Substitutions in a nanobody directed at a bacterial thioesterase

The target was a bacterial thioesterase with the sequence: MKNKEIKVRGYHLDQFGHVNNVRYPEMLEEARYHFFDQFPGFFSRVEKAGFYLPLTHISIHYKKSSFLDDILDIRTRIASLGETKVTIHQTISIKGTDRVILEADVVSVAVSIKTGKRASIEGDLRAELESIIQACGE

The starting binder was a 113-residue nanobody (VHH): DVQLVESGGGLVQPGGSLRLSCAASESIAGIWLLAWYRQGPGEQRELVAVIFSDDGTIYADSVKGRFTISRDNAKNMVYLLMSNLRPEDTAVYYCNRGSKDPWGQGTQVTVSS

This is the structural model for those sequences.
């Protein structure tokens, strides 16, 4: 599975020449779309099965700054599956270096479209999510 | 419950090709996913490839570009076309619906230099 790469542009920067901390959540979201685009039809299959996966929590640990023309390499993986929740772990690093900019955990829960209530991740939905994890090697 | 029977394994030289078959006891058209797994000597069973009801596919990184999963709904068959085989592809191969069913006997693939 390929990481999302984003080049830092002037419109990302604050007045001190660092990427503004509010830009990183947008970059993380783009990287999550990029990740699931590698599994075409995933969201359609989930919806057809009667579920959706709203985000309920995001935790970001900012470690280092990034600057104009840096190429951000954003790794996304499914870190764990609970009874009702999916935890996605993301890291942003400078491409070609060991400089880690941030780490994030993004939590979604399964919700029944019919009832609006939290649902168990089991059966076919769980099997597909486990297949994605296994295919990514982690 | 769907019964899944693997076949088509054998002995093949490195760089060779082989096609595995998974015969289903009933229609596969509406089954959310069907997948191939493999287990090498002394190893845990690992995912190889998945095909979904809409023909979407997932491949393990170790086989991407070399293996192709496909299905024939009219024949109730799922296939795994293995190309450019390597000794590390030696394993018993299993077909399953994402570990939901009991595991079958599998089919042995041996890649011998």
């Amino acid at each position: 599975m390929k990481n999302k790469e984003i080049k830092v542009r002037g419109y990302h920067l604050d007045q001190f020449g660092h990427v503004n901390n509010v830009r990183y959540p947008e970059m993380l979201e783009e990287a999550r779309y990029h990740f699931f685009d590698q599994f075409p039809g995933f969201f359609s299959r989930v919806e057809k099965a009667g579920f959706y996966l709203p985000l309920t929590h995001i935790s970001i640990h900012y470690k280092k700054s990034s600057f104009l023309d840096d190429i951000l390499d954003i790794r996304t993986r499914i870190a764990s599956l609970g009874e009702t929740k999916v935890t996605i772990h993301q890291t942003i690093s400078i491409k070609g270096t060991d400089r880690v900019i941030l780490e994030a955990d993004v939590v979604s829960v399964a919700v029944s479209i019919k009832t609006g209530k939290r649902a168990s991740i089991e059966g076919d939905l769980r099997a597909e999510l486990e297949s994605i994890i296994q295919a990514c090697g982690e | 419950d769907v019964q899944l029977v693997e076949s088509g394994g054998g002995l093949v030289q490195p760089g060779g090709s082989l096609r595995l078959s998974c015969a289903a006891s009933e229609s596969i058209a509406g089954i959310w996913l069907l997948a191939w797994y493999r287990q090498g000597p002394g190893e845990q069973r690992e995912l190889v490839a998945v095909i979904f009801s809409d023909d979407g596919t997932i491949y393990a990184d170790s086989v991407k570009g070399r293996f192709t999963i496909s299905r024939d709904n009219a024949k109730n068959m799922v296939y795994l076309l293995m190309s450019n085989l390597r000794p590390e592809d030696t394993a018993v191969y299993y077909c399953n619906r994402g570990s939901k069913d009991p595991w079958g006997q599998g089919t042995q693939v041996t890649v011998s230099s």

The site comprised helical target residues, including Arg45, Ala49 and an acidic stretch from Asp124 to Ala135, together with the loop residues Met1, Phe39, Pro40, Gly41 and Gly123. Both chains are numbered sequentially, without an antibody scheme. All structures were modelled, so every effect on binding is a prediction and not a measurement.

Initially, the binder's CDR1 placed Trp32 between the target's Arg45 and Glu128, and Leu33 against Ala127 and Glu128. In CDR2, Phe52 lay against Arg45 and Glu128, Asp54 formed a salt bridge with Arg45, and Ile58 rested on Phe39. Lys100 in CDR3 paired with Asp124. From the framework, Leu47 covered Ser131, Gln134 and Ala135, and Asp61 hydrogen-bonded to the Met1 backbone. Each trial altered the best binder so far, termed the incumbent, and was compared with it.

Trial 1. Changing Ser53 to Asp in CDR2 left predicted binding essentially unchanged, and the starting design remained the incumbent. Serine had only grazed the target's Arg45, and aspartate made no lasting contact. A negative charge near an arginine thus produced no salt bridge here.

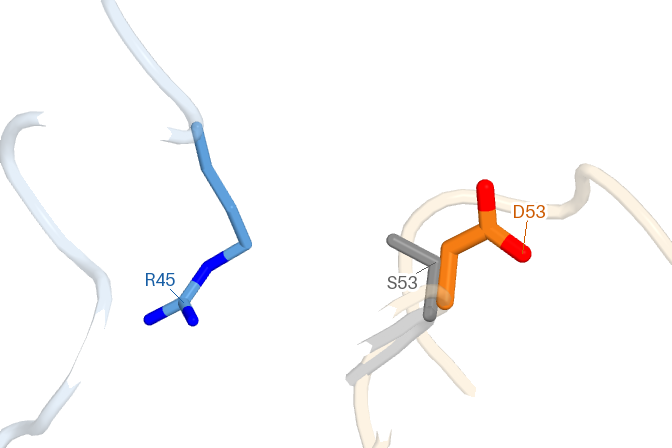
Ser53 to Asp beside target Arg45, with the old side chain gray, the new one orange and the target blue. Here and below, any dashes link polar atoms that lie close in one sampled model; the description keeps to bonds found in a majority of the models.

Trial 2. With Trp32 changed to Tyr in CDR1, predicted binding was stronger, and the variant became the incumbent. Tryptophan had lain against target Arg45, Ala49, Asp124 and Leu125 and hydrogen-bonded to Glu128. Tyrosine gave up Ala49 and Leu125 but kept the rest and added packing against Glu128, while the binder's Lys100 gained contact with Gly123. The smaller, hydroxyl-bearing ring may fit better among these charged side chains.

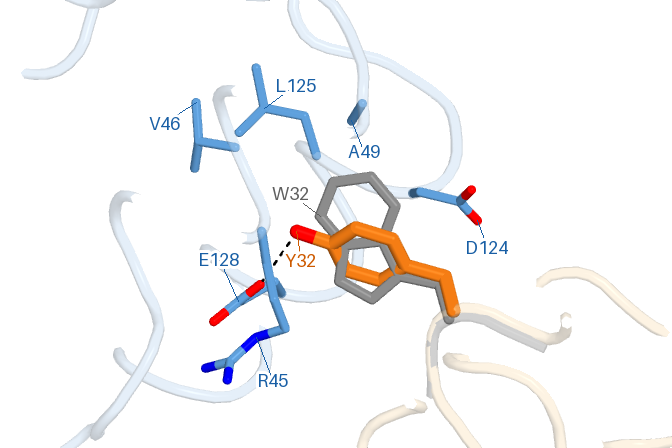
Trp32 to Tyr among target Arg45, Ala49, Asp124, Leu125 and Glu128.

Trial 3. The CDR2 pair Asp54 to Glu and Gly56 to Val was computed to be highly unfavorable and was discarded. Asp54 had formed the salt bridge to target Arg45, and Gly56 had lightly touched Pro40 and Arg45. The variant could not be placed reliably on the target. A longer acid might misalign the ion pair, or branched valine might strain the loop, but the two effects were not separated.

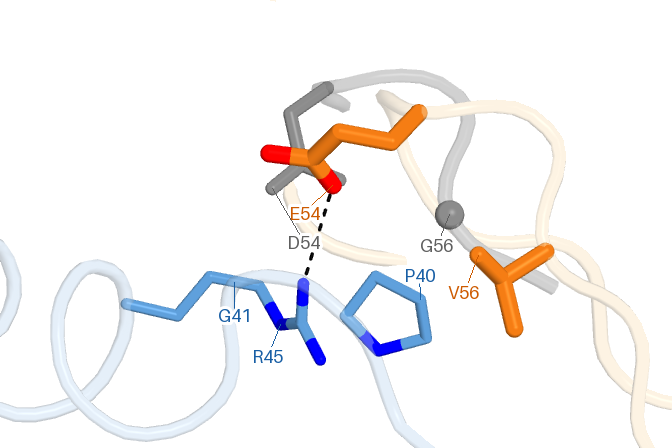
Asp54 to Glu and Gly56 to Val near target Pro40, Gly41 and Arg45.

Trial 4. Leu34 to Ile in CDR1, together with Gly56 to Ala, had a positive predicted effect, and both were carried forward. Neither residue at position 34 made steady contact with the target, and alanine brushed Pro40 and Arg45 just as glycine had. The contacts did not explain the gain, which could have come from either substitution.

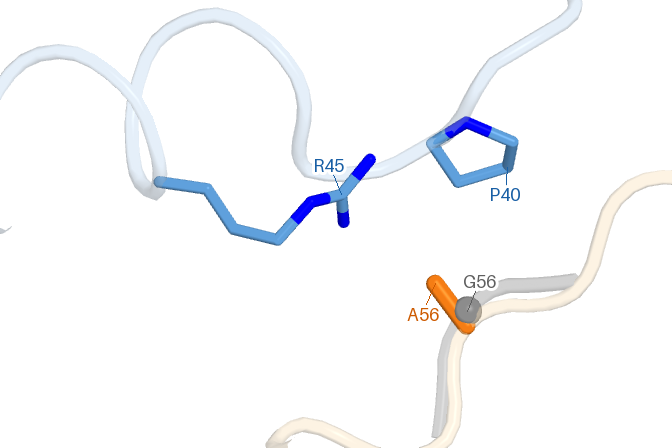
Gly56 to Ala beside target Pro40 and Arg45.

Trial 5. A variant combining Leu33 to Phe in CDR1 with Val50 to Phe in CDR2 was predicted to bind far more weakly and was rejected. Leu33 had fitted against target Ala127 and Glu128, while Val50 had just reached Ser131. No dependable binding mode emerged, perhaps because one or both rings crowded the helix.

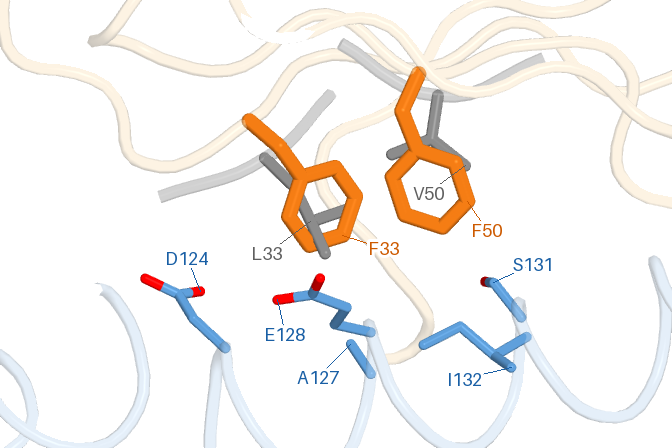
Leu33 to Phe and Val50 to Phe near target Ala127, Glu128 and Ser131.

Trial 6. For Tyr32 to Lys with Val50 to Thr, the predicted effect was strongly negative, and the incumbent stood. The variant's position on the target was uncertain. Lysine might complement target Asp124 and Glu128, but it removed the ring lying against them and brought positive charge near Arg45. Threonine, although shaped like valine, added polarity near Ser131 and may also have contributed.

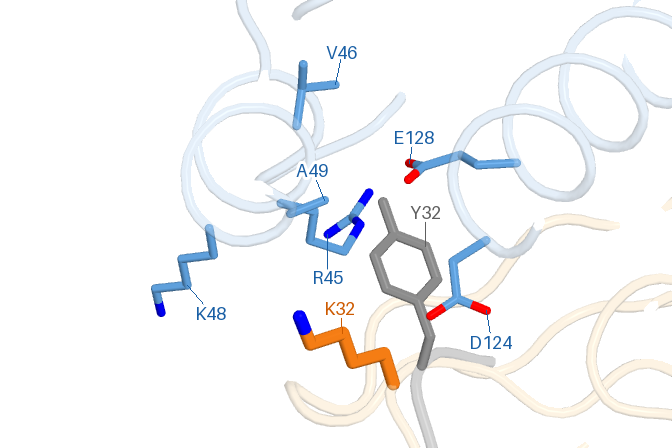
Tyr32 to Lys among target Arg45, Asp124 and Glu128.

Trial 7. Ala56 to Asn and Ser99 to Lys, the latter in CDR3, were together computed to be favorable and yielded a new incumbent. Where alanine had been marginal, asparagine lay against target Pro40 and hydrogen-bonded to its backbone. Ser99 had made no persistent contact, whereas lysine extended along Gly123 and Asp124 and formed a salt bridge with the latter. Both additions matched their surroundings chemically, and neither could be credited alone.

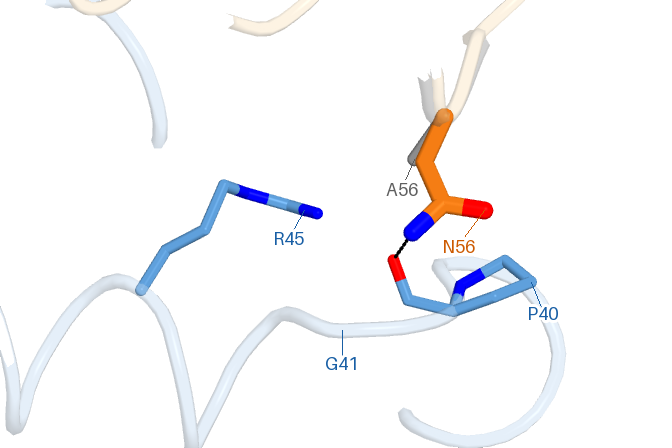
Ala56 to Asn beside target Pro40, Gly41 and Arg45.

Trial 8. Predicted binding was much weaker after Phe52 to Leu and Asn56 to Gln, so neither CDR2 substitution was kept. Leucine retained target Glu128 but lost Arg45, whose flat guanidinium group generally suits an aromatic partner. Glutamine, one methylene longer than asparagine, still touched Pro40 but lacked the hydrogen bond. The binder's Lys99 also lost its Gly123 contact and ceded the Asp124 salt bridge to Lys100. Conservative substitutions had apparently disturbed the interface beyond their own loop.

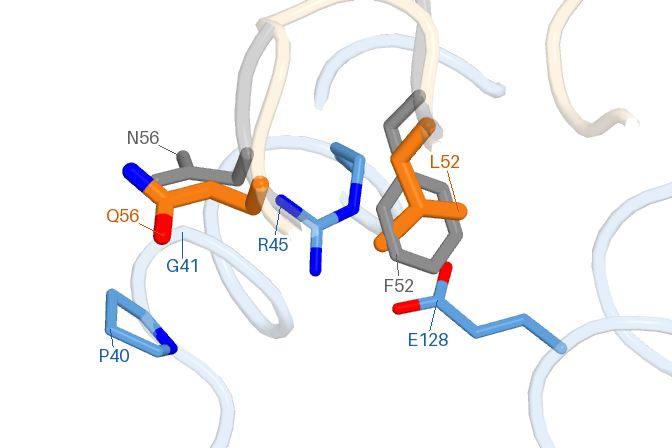
Phe52 to Leu and Asn56 to Gln with target Pro40, Arg45 and Glu128.

Trial 9. Asn56 to Gly with Ile58 to Ser, both in CDR2, had a large negative predicted effect and was set aside. The side chains engaging target Pro40 and Phe39 were removed together, and no credible complex was obtained. Earlier incumbents had tolerated Gly56, which cast suspicion on the loss of hydrophobic isoleucine without isolating it.

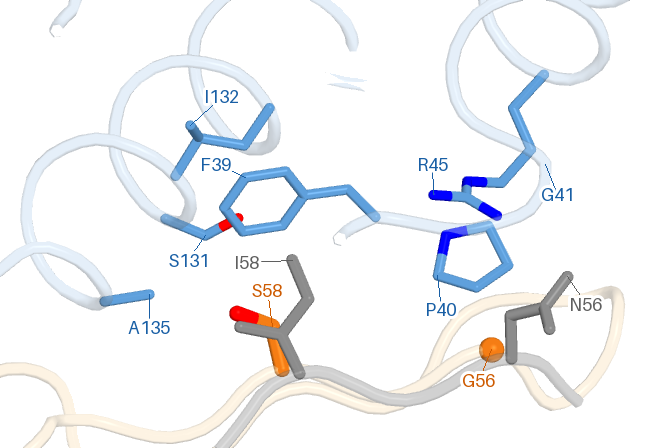
Asn56 to Gly and Ile58 to Ser near target Phe39, Pro40 and Arg45.

Trial 10. Combining Phe52 to Trp with Asp54 to Leu was computed to be very unfavorable, leaving the incumbent in place. Both original residues had engaged target Arg45, and the variant had no well-defined placement. Leucine could not preserve the salt bridge, and tryptophan may have been too large for the space beside Arg45 and Glu128.

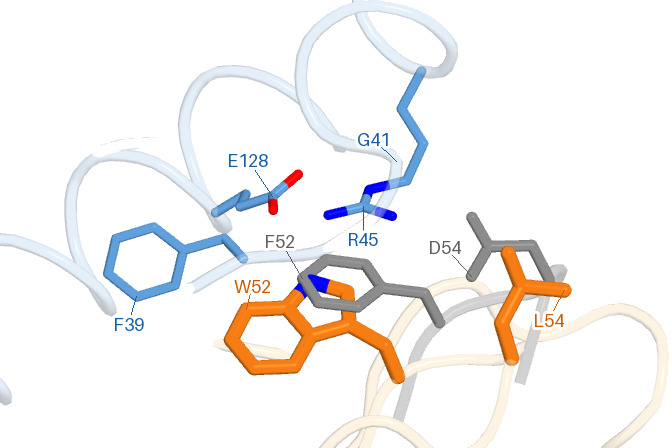
Phe52 to Trp and Asp54 to Leu near target Phe39, Arg45 and Glu128.

Trial 11. When Tyr32 to Trp and Ile34 to Leu restored the original CDR1, predicted binding was weaker, and the reversions were dropped. Tryptophan kept tyrosine's partners and added target Ala49 and Leu125, while position 34 stayed out of contact. A wider footprint therefore did not ensure a better design. The result agreed with trial 2, although Leu34 may have shared responsibility.

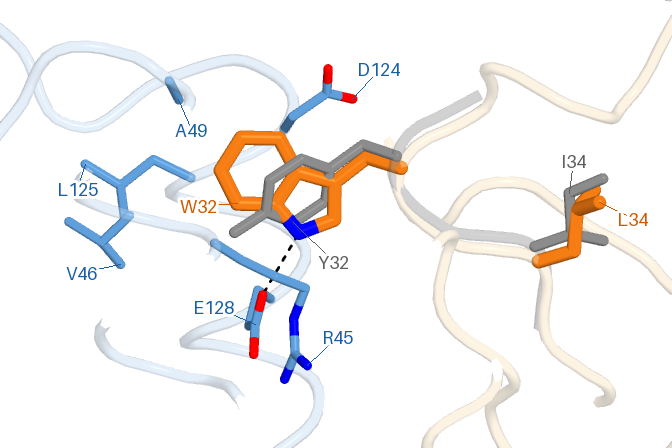
Tyr32 to Trp and Ile34 to Leu, with target Arg45, Ala49, Asp124, Leu125 and Glu128.

Trial 12. The CDR3 variant carrying Gly98 to Glu and Lys99 to Tyr was predicted to bind more weakly and was not adopted. Glycine had skimmed target Ala127 and Glu130, whereas glutamate met Gly123 and sat close to the like-charged Asp124. Tyr99 made no steady contact, forfeiting the salt bridge. Elsewhere, the binder's Tyr32 gained Ala49 and Leu47 lost Ala135. Exchanging attraction for repulsion at Asp124 plausibly accounted for the decline.

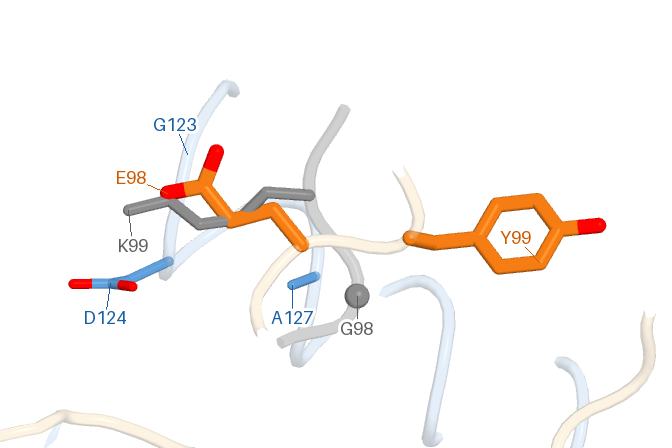
Gly98 to Glu and Lys99 to Tyr near target Gly123, Asp124 and Ala127.

Trial 13. Tyr32 to Pro with Asn56 to Asp made predicted binding far weaker, and the incumbent was retained. No trustworthy arrangement was found. Proline lacked the ring and hydroxyl that had engaged target Glu128 and could have distorted CDR1. Aspartate, unlike asparagine, could not ordinarily donate a side-chain hydrogen bond to the Pro40 carbonyl. Either change might have been responsible.

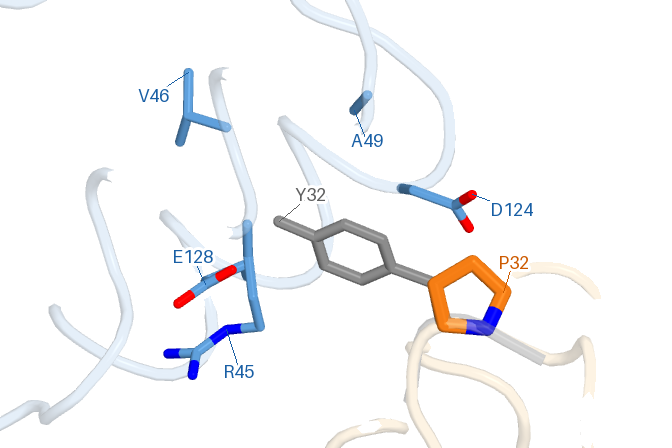
Tyr32 to Pro, overlaid on the earlier design's pose, with target Arg45, Asp124 and Glu128.

Trial 14. The single substitution Gly98 to Ala was computed to be strongly unfavorable and was rejected. Alanine still grazed target Ala127, though no longer Glu130, but the neighboring Lys99 lost both its Gly123 contact and its Asp124 salt bridge. Glycine probably permitted a CDR3 conformation that directed the lysine toward the target. Bulk alone was an unlikely cause, since the variant with the larger Glu98 had suffered less.

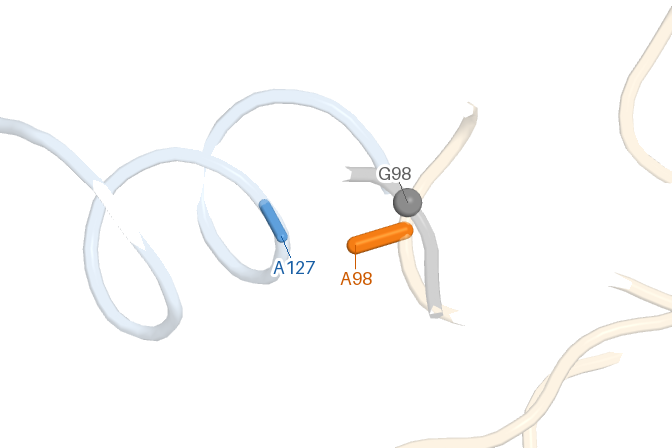
Gly98 to Ala beside target Ala127.

Trial 15. Tyr59 to Val in CDR2 had an approximately neutral predicted effect, so the incumbent kept its tyrosine. Both side chains made only glancing contact with target Ala135, suggesting that the ring contributed little to this interface.

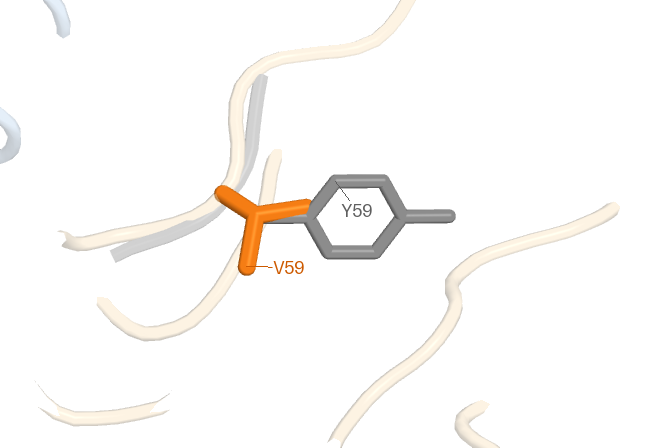
Tyr59 to Val, with no target residue close enough to be drawn.

Trial 16. The variant with Tyr32 to His and Phe52 to Lys was predicted to bind much more weakly and was discarded. Both aromatic residues spanning target Arg45 and Glu128 had been replaced, and the modelled complex was unreliable. Histidine may have been too short to reproduce tyrosine's hydrogen bond, while lysine risked repulsion from Arg45.

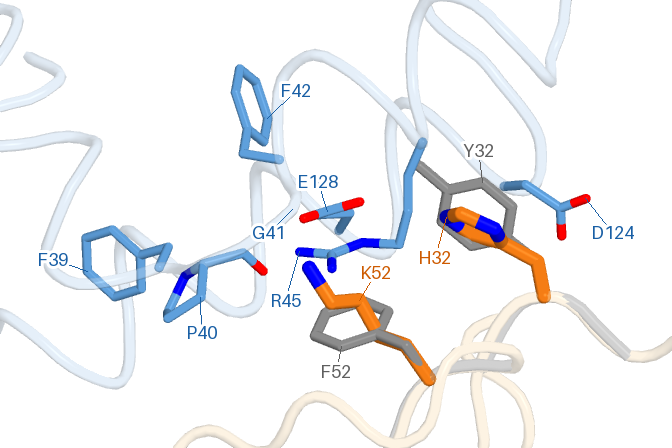
Tyr32 to His and Phe52 to Lys, overlaid on the earlier design's pose, with target Arg45, Asp124 and Glu128.

The best design overall was the incumbent from trial 7, carrying Trp32 to Tyr, Leu34 to Ile, Gly56 to Asn and Ser99 to Lys. It was predicted to bind far more tightly than the starting nanobody, through a confidently modelled interface.

Its sequence was: DVQLVESGGGLVQPGGSLRLSCAASESIAGIYLIAWYRQGPGEQRELVAVIFSDDNTIYADSVKGRFTISRDNAKNMVYLLMSNLRPEDTAVYYCNRGKKDPWGQGTQVTVSS

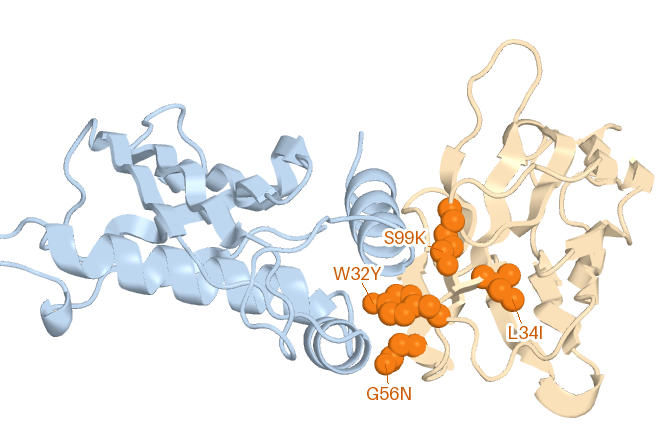
The final complex, with the target pale blue, the binder pale orange and the side chains differing from the start as orange spheres.

For this target, the predictions favored aromatic binder residues across Arg45 and Glu128, namely a hydrogen-bonding tyrosine at position 32 and phenylalanine at 52, with Asp54 countering the arginine. They favored a short amide at 56 for the Pro40 backbone, and lysine at 99 for Asp124, supported by glycine at 98. Aliphatic side chains at 33 and 58 covered the target's Ala127 and Phe39, and the untested framework residues Leu47 and Asp61 completed the interface. Positions 53 and 59 each tolerated the one substitution tried. The predictions argued against replacing Gly98 and, less conclusively because the substitutions came in pairs, against acid near Asp124, added bulk at 33 and 50, a small polar residue at 58, and loss of the rings or salt bridge around Arg45.